The target was L-rhamnose mutarotase: MERVCFLLRVRADRLDEYRERHRAVWSEMREALVECGWGNYTLFLRADGLLVGYLECEDFAAAQRCMEARAVNARWQAEMAPFFELPTGDRPGSDPAAPGRGAEEAAGTVFERLEEVFHLA

The starting nanobody, numbered sequentially along its chain, was: QVQLQESGGGLVQPGGSLRLSCAASGFTVSSSRMNWVRQAPGEGREWVSSIGSFLGMLYYADSVKGRFTIARDNVKNTLYLLMDSLKSDDTAVYYCARETPVPDPGGIPEISWGQGTQVTVSS

Here is the predicted structure of the unmutated complex.
Amino acid sequence: MERVCFLLRVRADRLDEYRERHRAVWSEMREALVECGWGNYTLFLRADGLLVGYLECEDFAAAQRCMEARAVNARWQAEMAPFFELPTGDRPGSDPAAPGRGAEEAAGTVFERLEEVFHLA
Amino acid sequence: QVQLQESGGGLVQPGGSLRLSCAASGFTVSSSRMNWVRQAPGEGREWVSSIGSFLGMLYYADSVKGRFTIARDNVKNTLYLLMDSLKSDDTAVYYCARETPVPDPGGIPEISWGQGTQVTVSS
């Protein structure tokens, strides 16, 4: 059993639509998540667009590869793509002219997995 | 009608930087696992970096970790490879590659390739 907590960033100007789309996640998408072992999968959204995700699974790498193989995921990610573009400069200290940083900053969302430091069963 | 068009290659001195782009059409770049693969003269193809299609996890070959950054721009539908601290060993044709979702038992994922862009690091 792995407990996974991660961060993503949703465009601050698209938050209301992002919330609306997640009130009725497609049944086929929900089925795929269950079949791929995404347990207790929960997304939290902060008002500035920080997205915090939590899930429980047996093997996170395998759970992700399972979702990547699903045609419904390809359709869902195509619909979600407009929500994740971030302008350069959304990160503290970012310089769009600095070498080595431009593409990552221009491309928007960066996935970050957080370290578990405490758990109470 | 999936198409991948790489650009941004060129001649650069050791220690220099380049930004490769891969313009995608016929699919949304976030909907597929995307890869950079390179081929040096007279050698086989070498995987460089990947970005996943569900959470966007990033993966790098040990030979480029810390020097290269993969990213995607969902608005422009474009994949990037930002290359810093380039070495002569990085000289190669760089290809953008898309993995088609294929949950086929015993099957190999179908890969769509771009035409490649030449990167030359010369002293």

Every structure and every effect on binding described here came from a computational model's assessment of the interface, and none was measured.

The first design made the change M57N in the nanobody's CDR2, where methionine lay against target residues F60, Q64 and F111. Predicted affinity fell sharply. The model could no longer place the nanobody with confidence, perhaps because the polar amide of asparagine was a poor partner for two aromatic rings.

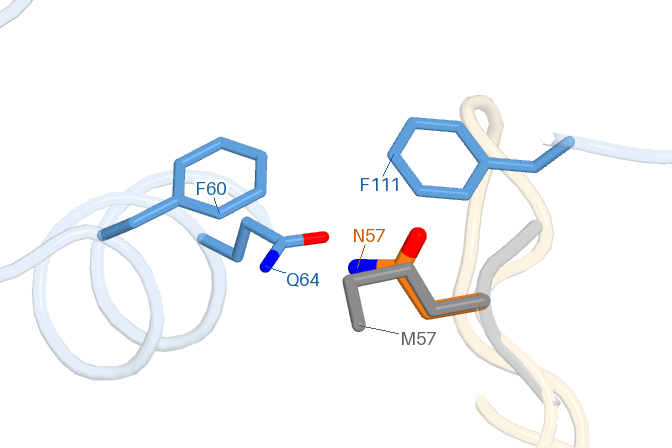
M57N laid onto the starting pose, with the old side chain in gray, the new one in orange and target residues F60, Q64 and F111 in blue. These views use one predicted model apiece and draw its polar contacts as dashes; the discussion ignores those that don't recur across predictions.

F54L, also in CDR2, replaced a phenylalanine nestled among the target's M29, L33, W38, M67 and N73. This change was expected to reduce affinity greatly, and no reliable complex emerged. Leucine is hydrophobic too, but it probably lacked the volume and flat face to fill this largely nonpolar pocket.

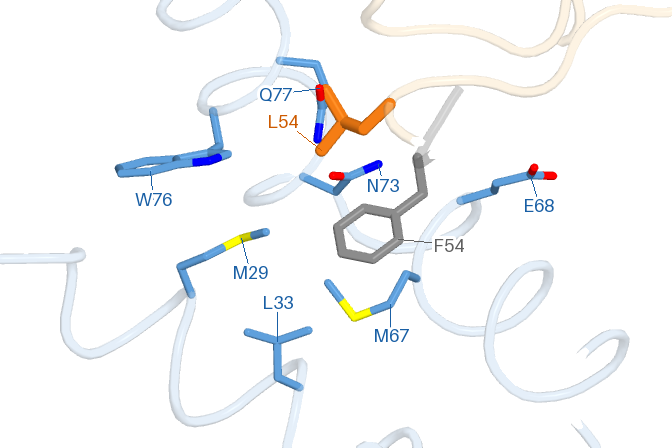
F54L laid onto the starting pose, among target residues including M29, L33, M67 and N73.

Y59K changed a CDR2 tyrosine that only grazed the target's Q64. Predicted affinity dropped far below that of the starting sequence, and the binding mode became uncertain. So light a contact did not explain a loss this large.

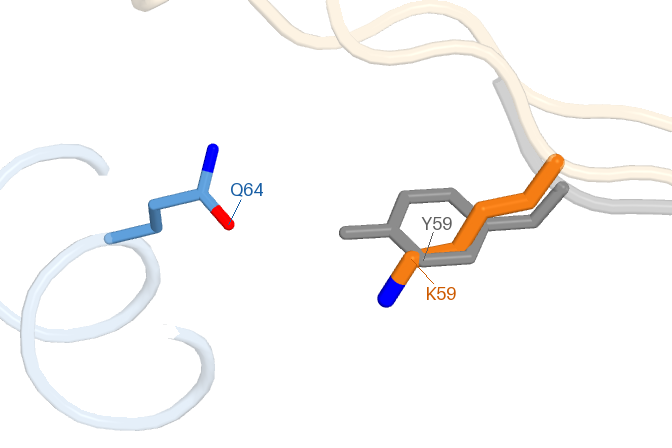
Y59K beside target residue Q64.

In CDR3, P103D replaced a proline that had no consistent contact with the target. Predicted affinity rose, and this design became the parent sequence, the base for further changes. The aspartate brushed the target's A71 and R75, and its negative charge plausibly complemented the arginine.

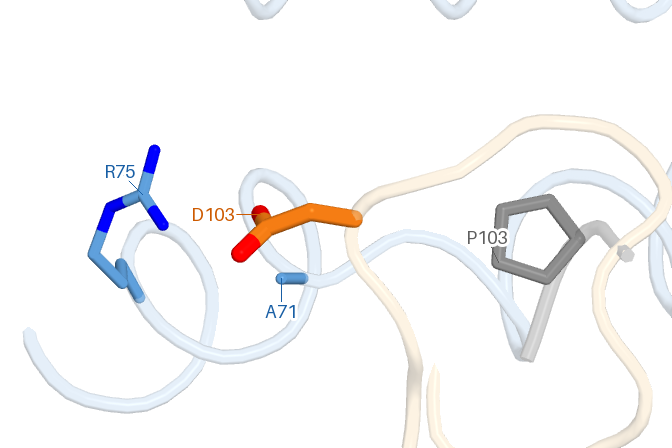
P103D near target residues A71 and R75, with the earlier nanobody laid onto the new pose.

G107E put another acidic residue into CDR3, at a glycine that also lacked a steady partner. Predicted affinity was essentially unchanged, so the parent sequence kept its glycine. The glutamate found nothing to hold, while the nanobody's T28, R33 and P101 lost their packing against target residues A78, E68 and A69, respectively. Extra negative charge apparently offered little without a partner nearby.

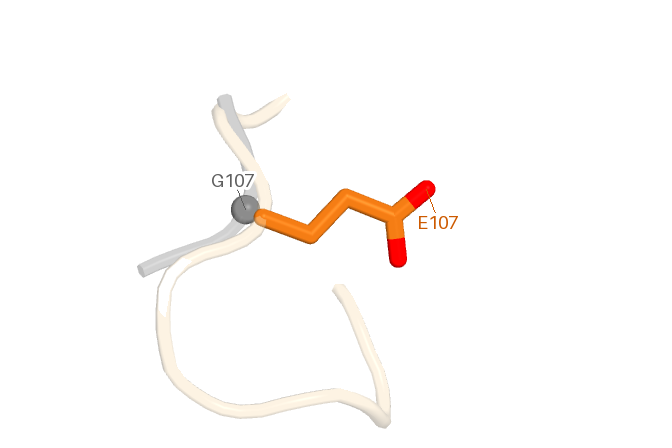
G107E, with no target residue close enough to be drawn.

M57T returned to the methionine that rested on the target's F60, Q64 and F111. The change was expected to enhance affinity, and it joined P103D in the parent sequence. Threonine gave up F60 but stayed against F111 and hydrogen-bonded to Q64. Elsewhere, the nanobody's R72 gained a backbone hydrogen bond with target A107, and its R33 stopped packing against target E68. Unlike asparagine, threonine pairs a polar group with a methyl, which may have suited this half-polar, half-aromatic site.

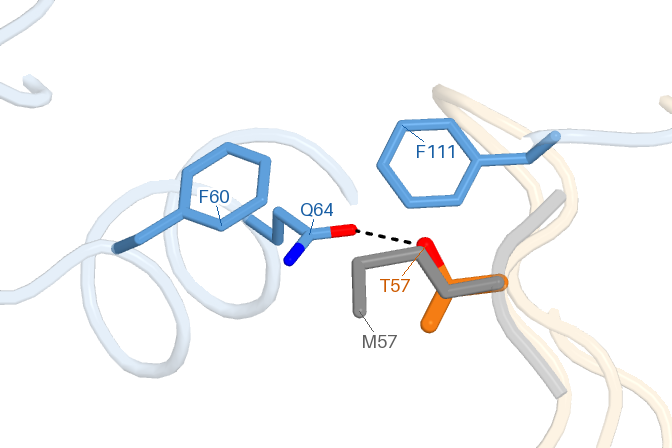
M57T with target residues F60, Q64 and F111.

G52H added a side chain at a CDR2 glycine that lay just within reach of the target's E68. Predicted affinity fell steeply. The model found no convincing arrangement for the pair, suggesting that the ring lacked room or that the loop needed glycine's backbone freedom.

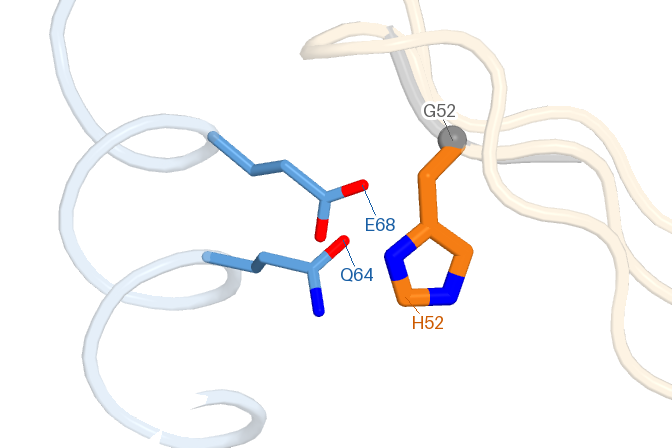
G52H beside target residues Q64 and E68.

G52W placed tryptophan at the same glycine next to target E68. This too was expected to reduce affinity substantially. The indole pressed against the target's Q64, R65 and E68, but the nanobody shifted. Despite some new packing elsewhere, its R19 lost a salt bridge to target D95 and contact with A97, and its R72 lost the bond to target A107. Making room for the ring seemed to cost more than it returned.

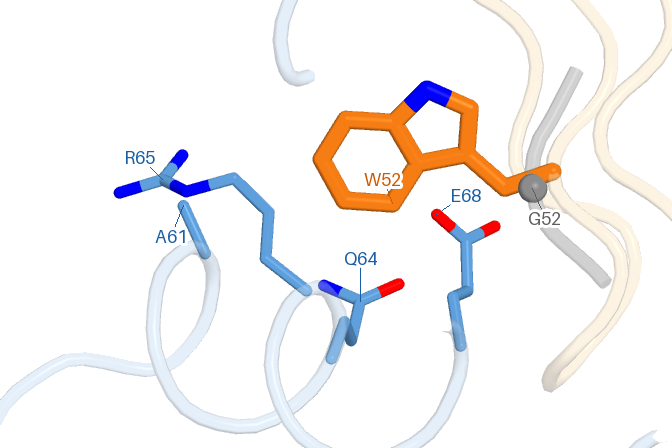
G52W with target residues A61, Q64, R65 and E68.

L55N altered a CDR2 leucine surrounded by the target's F6, W38, F60 and F111. The result was a large fall in predicted affinity, with no dependable placement of the nanobody. An amide in this aromatic pocket would probably shed water without finding hydrogen bonds to compensate.

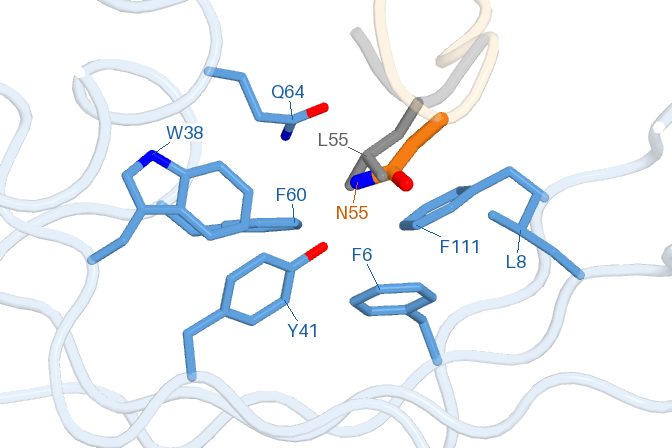
L55N laid onto the parent pose, among target residues including F6, W38, F60 and F111.

In CDR1, S31N enlarged a serine that sat against the target's A74 and A78. Predicted affinity fell a long way, and the model could not settle on a complex. Those alanines lie a helical turn apart, and a close approach to that face may have left space for only a small residue.

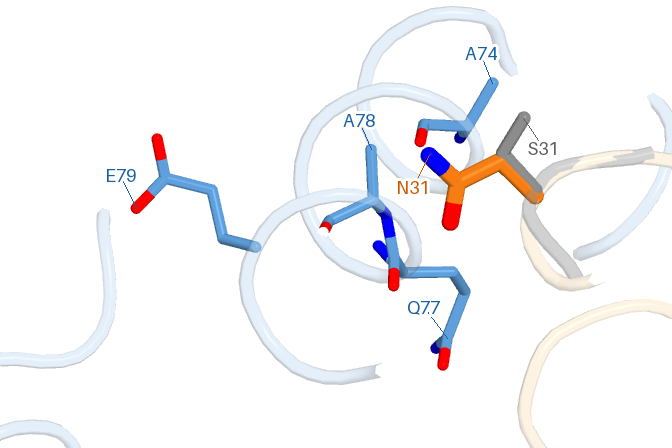
S31N laid onto the parent pose, near target residues A74, Q77, A78 and E79.

Nearby in CDR1, T28F replaced a threonine that touched the target's A78. Predicted affinity increased, and the change was carried into the parent sequence alongside M57T and P103D. Phenylalanine touched the same alanine, while the backbone bond between nanobody R72 and target A107 disappeared. The ring may have covered more of the helix surface, though the contacts alone did not account for the gain.

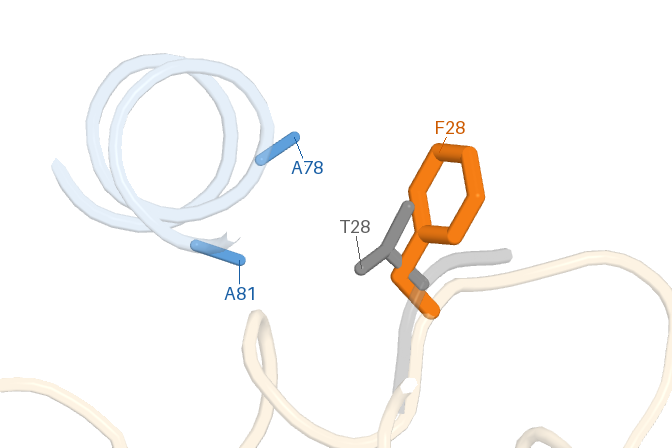
T28F with target residues A78 and A81.

S53Y changed a CDR2 serine that made a backbone hydrogen bond with the target's E68 and another hydrogen bond to N73. The design was expected to have much lower affinity than the parent sequence. Tyrosine bonded to the backbone of E68 and lay against E68, N73, A74 and Q77, but the hydrogen bond to N73 was gone. The nanobody also moved, separating its T57 from target F111 and its P101 from target R70, probably to accommodate the added bulk.

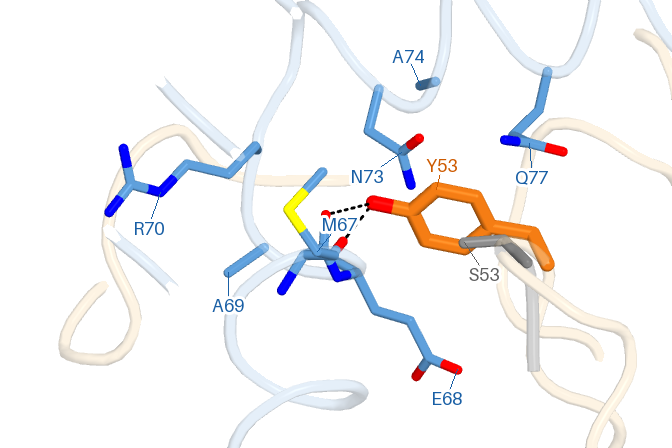
S53Y among target residues including E68, N73, A74 and Q77.

F54Y added a hydroxyl to the ring that, in the parent sequence, contacted the target's M29, L33, W38 and M67. Predicted affinity dropped markedly. Tyrosine kept M29 and W38, reached N73 and Q77 and hydrogen-bonded to the target's Y41, but it lost L33 and M67. Together with F54L, this suggested a pocket suited to a fully nonpolar ring, where a new hydrogen bond was a poor trade for hydrophobic packing.

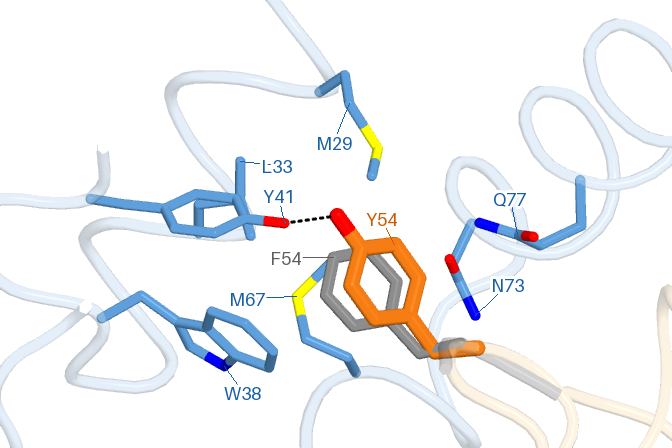
F54Y among target residues including M29, L33, W38, Y41 and M67.

S31Y revisited the CDR1 serine, which now leaned on the target's A74. This change was expected to reduce affinity severely. Tyrosine met target A78 instead, and the nanobody repositioned. Its F54 gained target Q77, but its F28 lost A78 and its L55 lost W38 and F60. As with asparagine, the side chain was probably too large for the space.

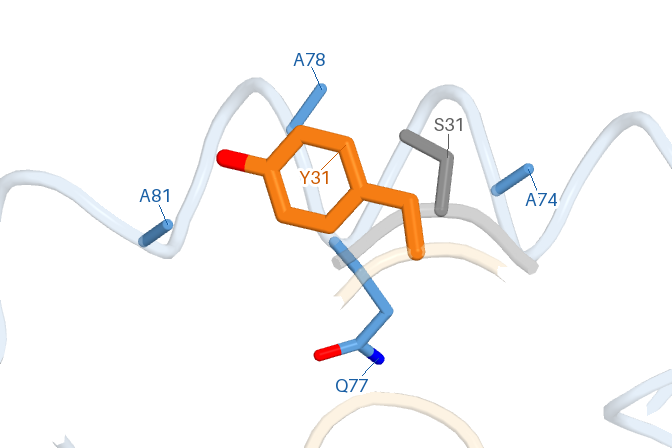
S31Y with target residues A74, Q77, A78 and A81.

L55F swapped in an aromatic ring for the leucine held by the target's F6, W38, F60 and F111. Predicted affinity fell heavily. Phenylalanine retained all those partners and added L8 and Q64, and the nanobody's I51 and Y80 picked up target A107 and A97, but its T57 came away from target F111. The contacts gave no clear explanation, although the larger ring might have crowded its neighbor.

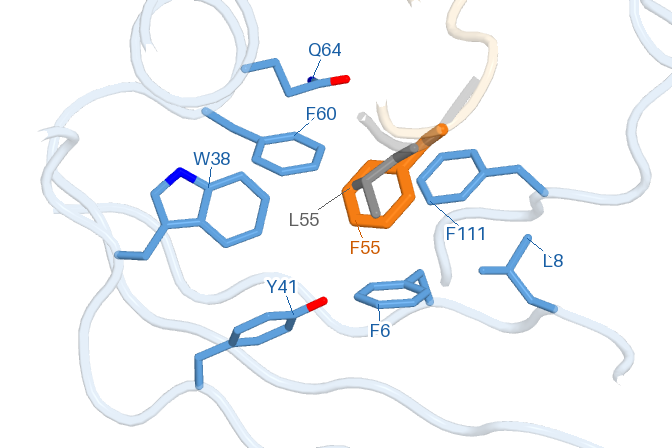
L55F among target residues including F6, L8, W38, F60, Q64 and F111.

T57R replaced the threonine that hydrogen-bonded to the target's Q64 and touched F111. A large reduction in affinity was predicted. Arginine lay along target A61 and Q64 without either of those interactions, and the nanobody shifted. Its F28 and S31 left target A78 and A74, while its F54 traded target M29 for Q77. A long, charged side chain seemed ill suited to the edge of the aromatic pocket.

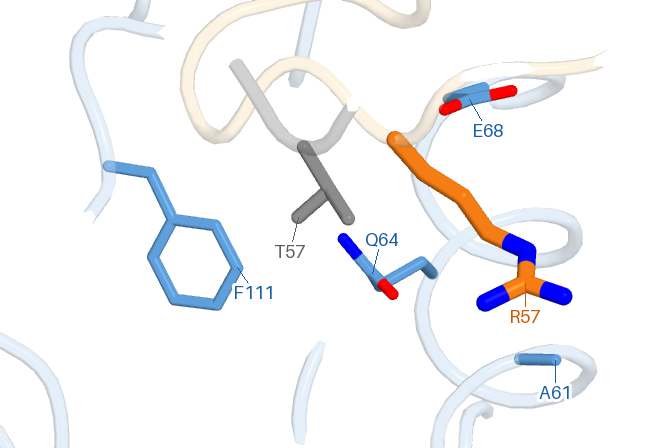
T57R with target residues A61, Q64, E68 and F111.

G52K put a positive charge at the glycine that skimmed the target's acidic E68. Predicted affinity fell far below that of the parent sequence, and no trustworthy complex was found. With histidine, tryptophan and lysine all disfavored, space or loop shape probably mattered more here than charge pairing.

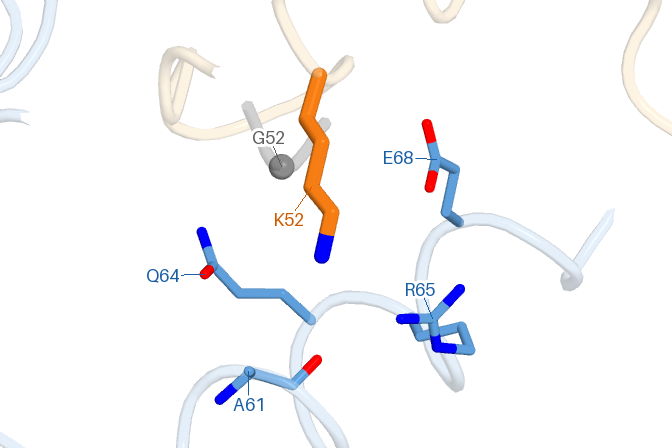
G52K with target residues A61, Q64, R65 and E68.

The best design overall combined T28F, M57T and P103D, with a confidently modelled interface and a predicted affinity far above that of the starting nanobody. Its sequence was: QVQLQESGGGLVQPGGSLRLSCAASGFFVSSSRMNWVRQAPGEGREWVSSIGSFLGTLYYADSVKGRFTIARDNVKNTLYLLMDSLKSDDTAVYYCARETPVDDPGGIPEISWGQGTQVTVSS

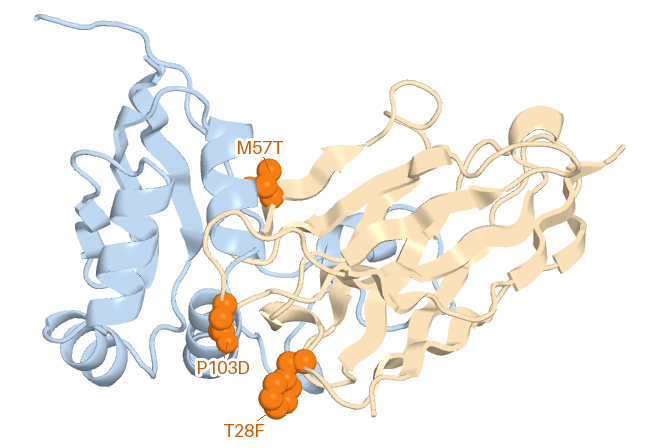
The whole final complex, with the target in pale blue, the nanobody in pale orange and the side chains changed by T28F, M57T and P103D as orange spheres.

For this target, the predictions favored a closely fitted hydrophobic core in CDR2: F54 against the target's M29, L33, W38 and M67, and L55 among its F6, W38, F60 and F111. Beside that core, they preferred a compact, partly polar threonine at 57 and tyrosine at 59, both hydrogen-bonded to target Q64 in the final model. Small residues were favored at nanobody positions 31, 52 and 53, and phenylalanine at 28, against target A78.

Complementary charges completed the modelled interface. The nanobody's D103 formed a salt bridge with target R75 in the final complex, and its R33 and E99 paired with target E68 and R65, although those two positions were never varied. The predictions argued against adding bulk at 31, 52 or 53, altering size or polarity at 54 or 55, and placing long basic side chains at 57 or 59. Above all, they favored changes that preserved the fit of the CDR2 core over those that added contacts while displacing the nanobody.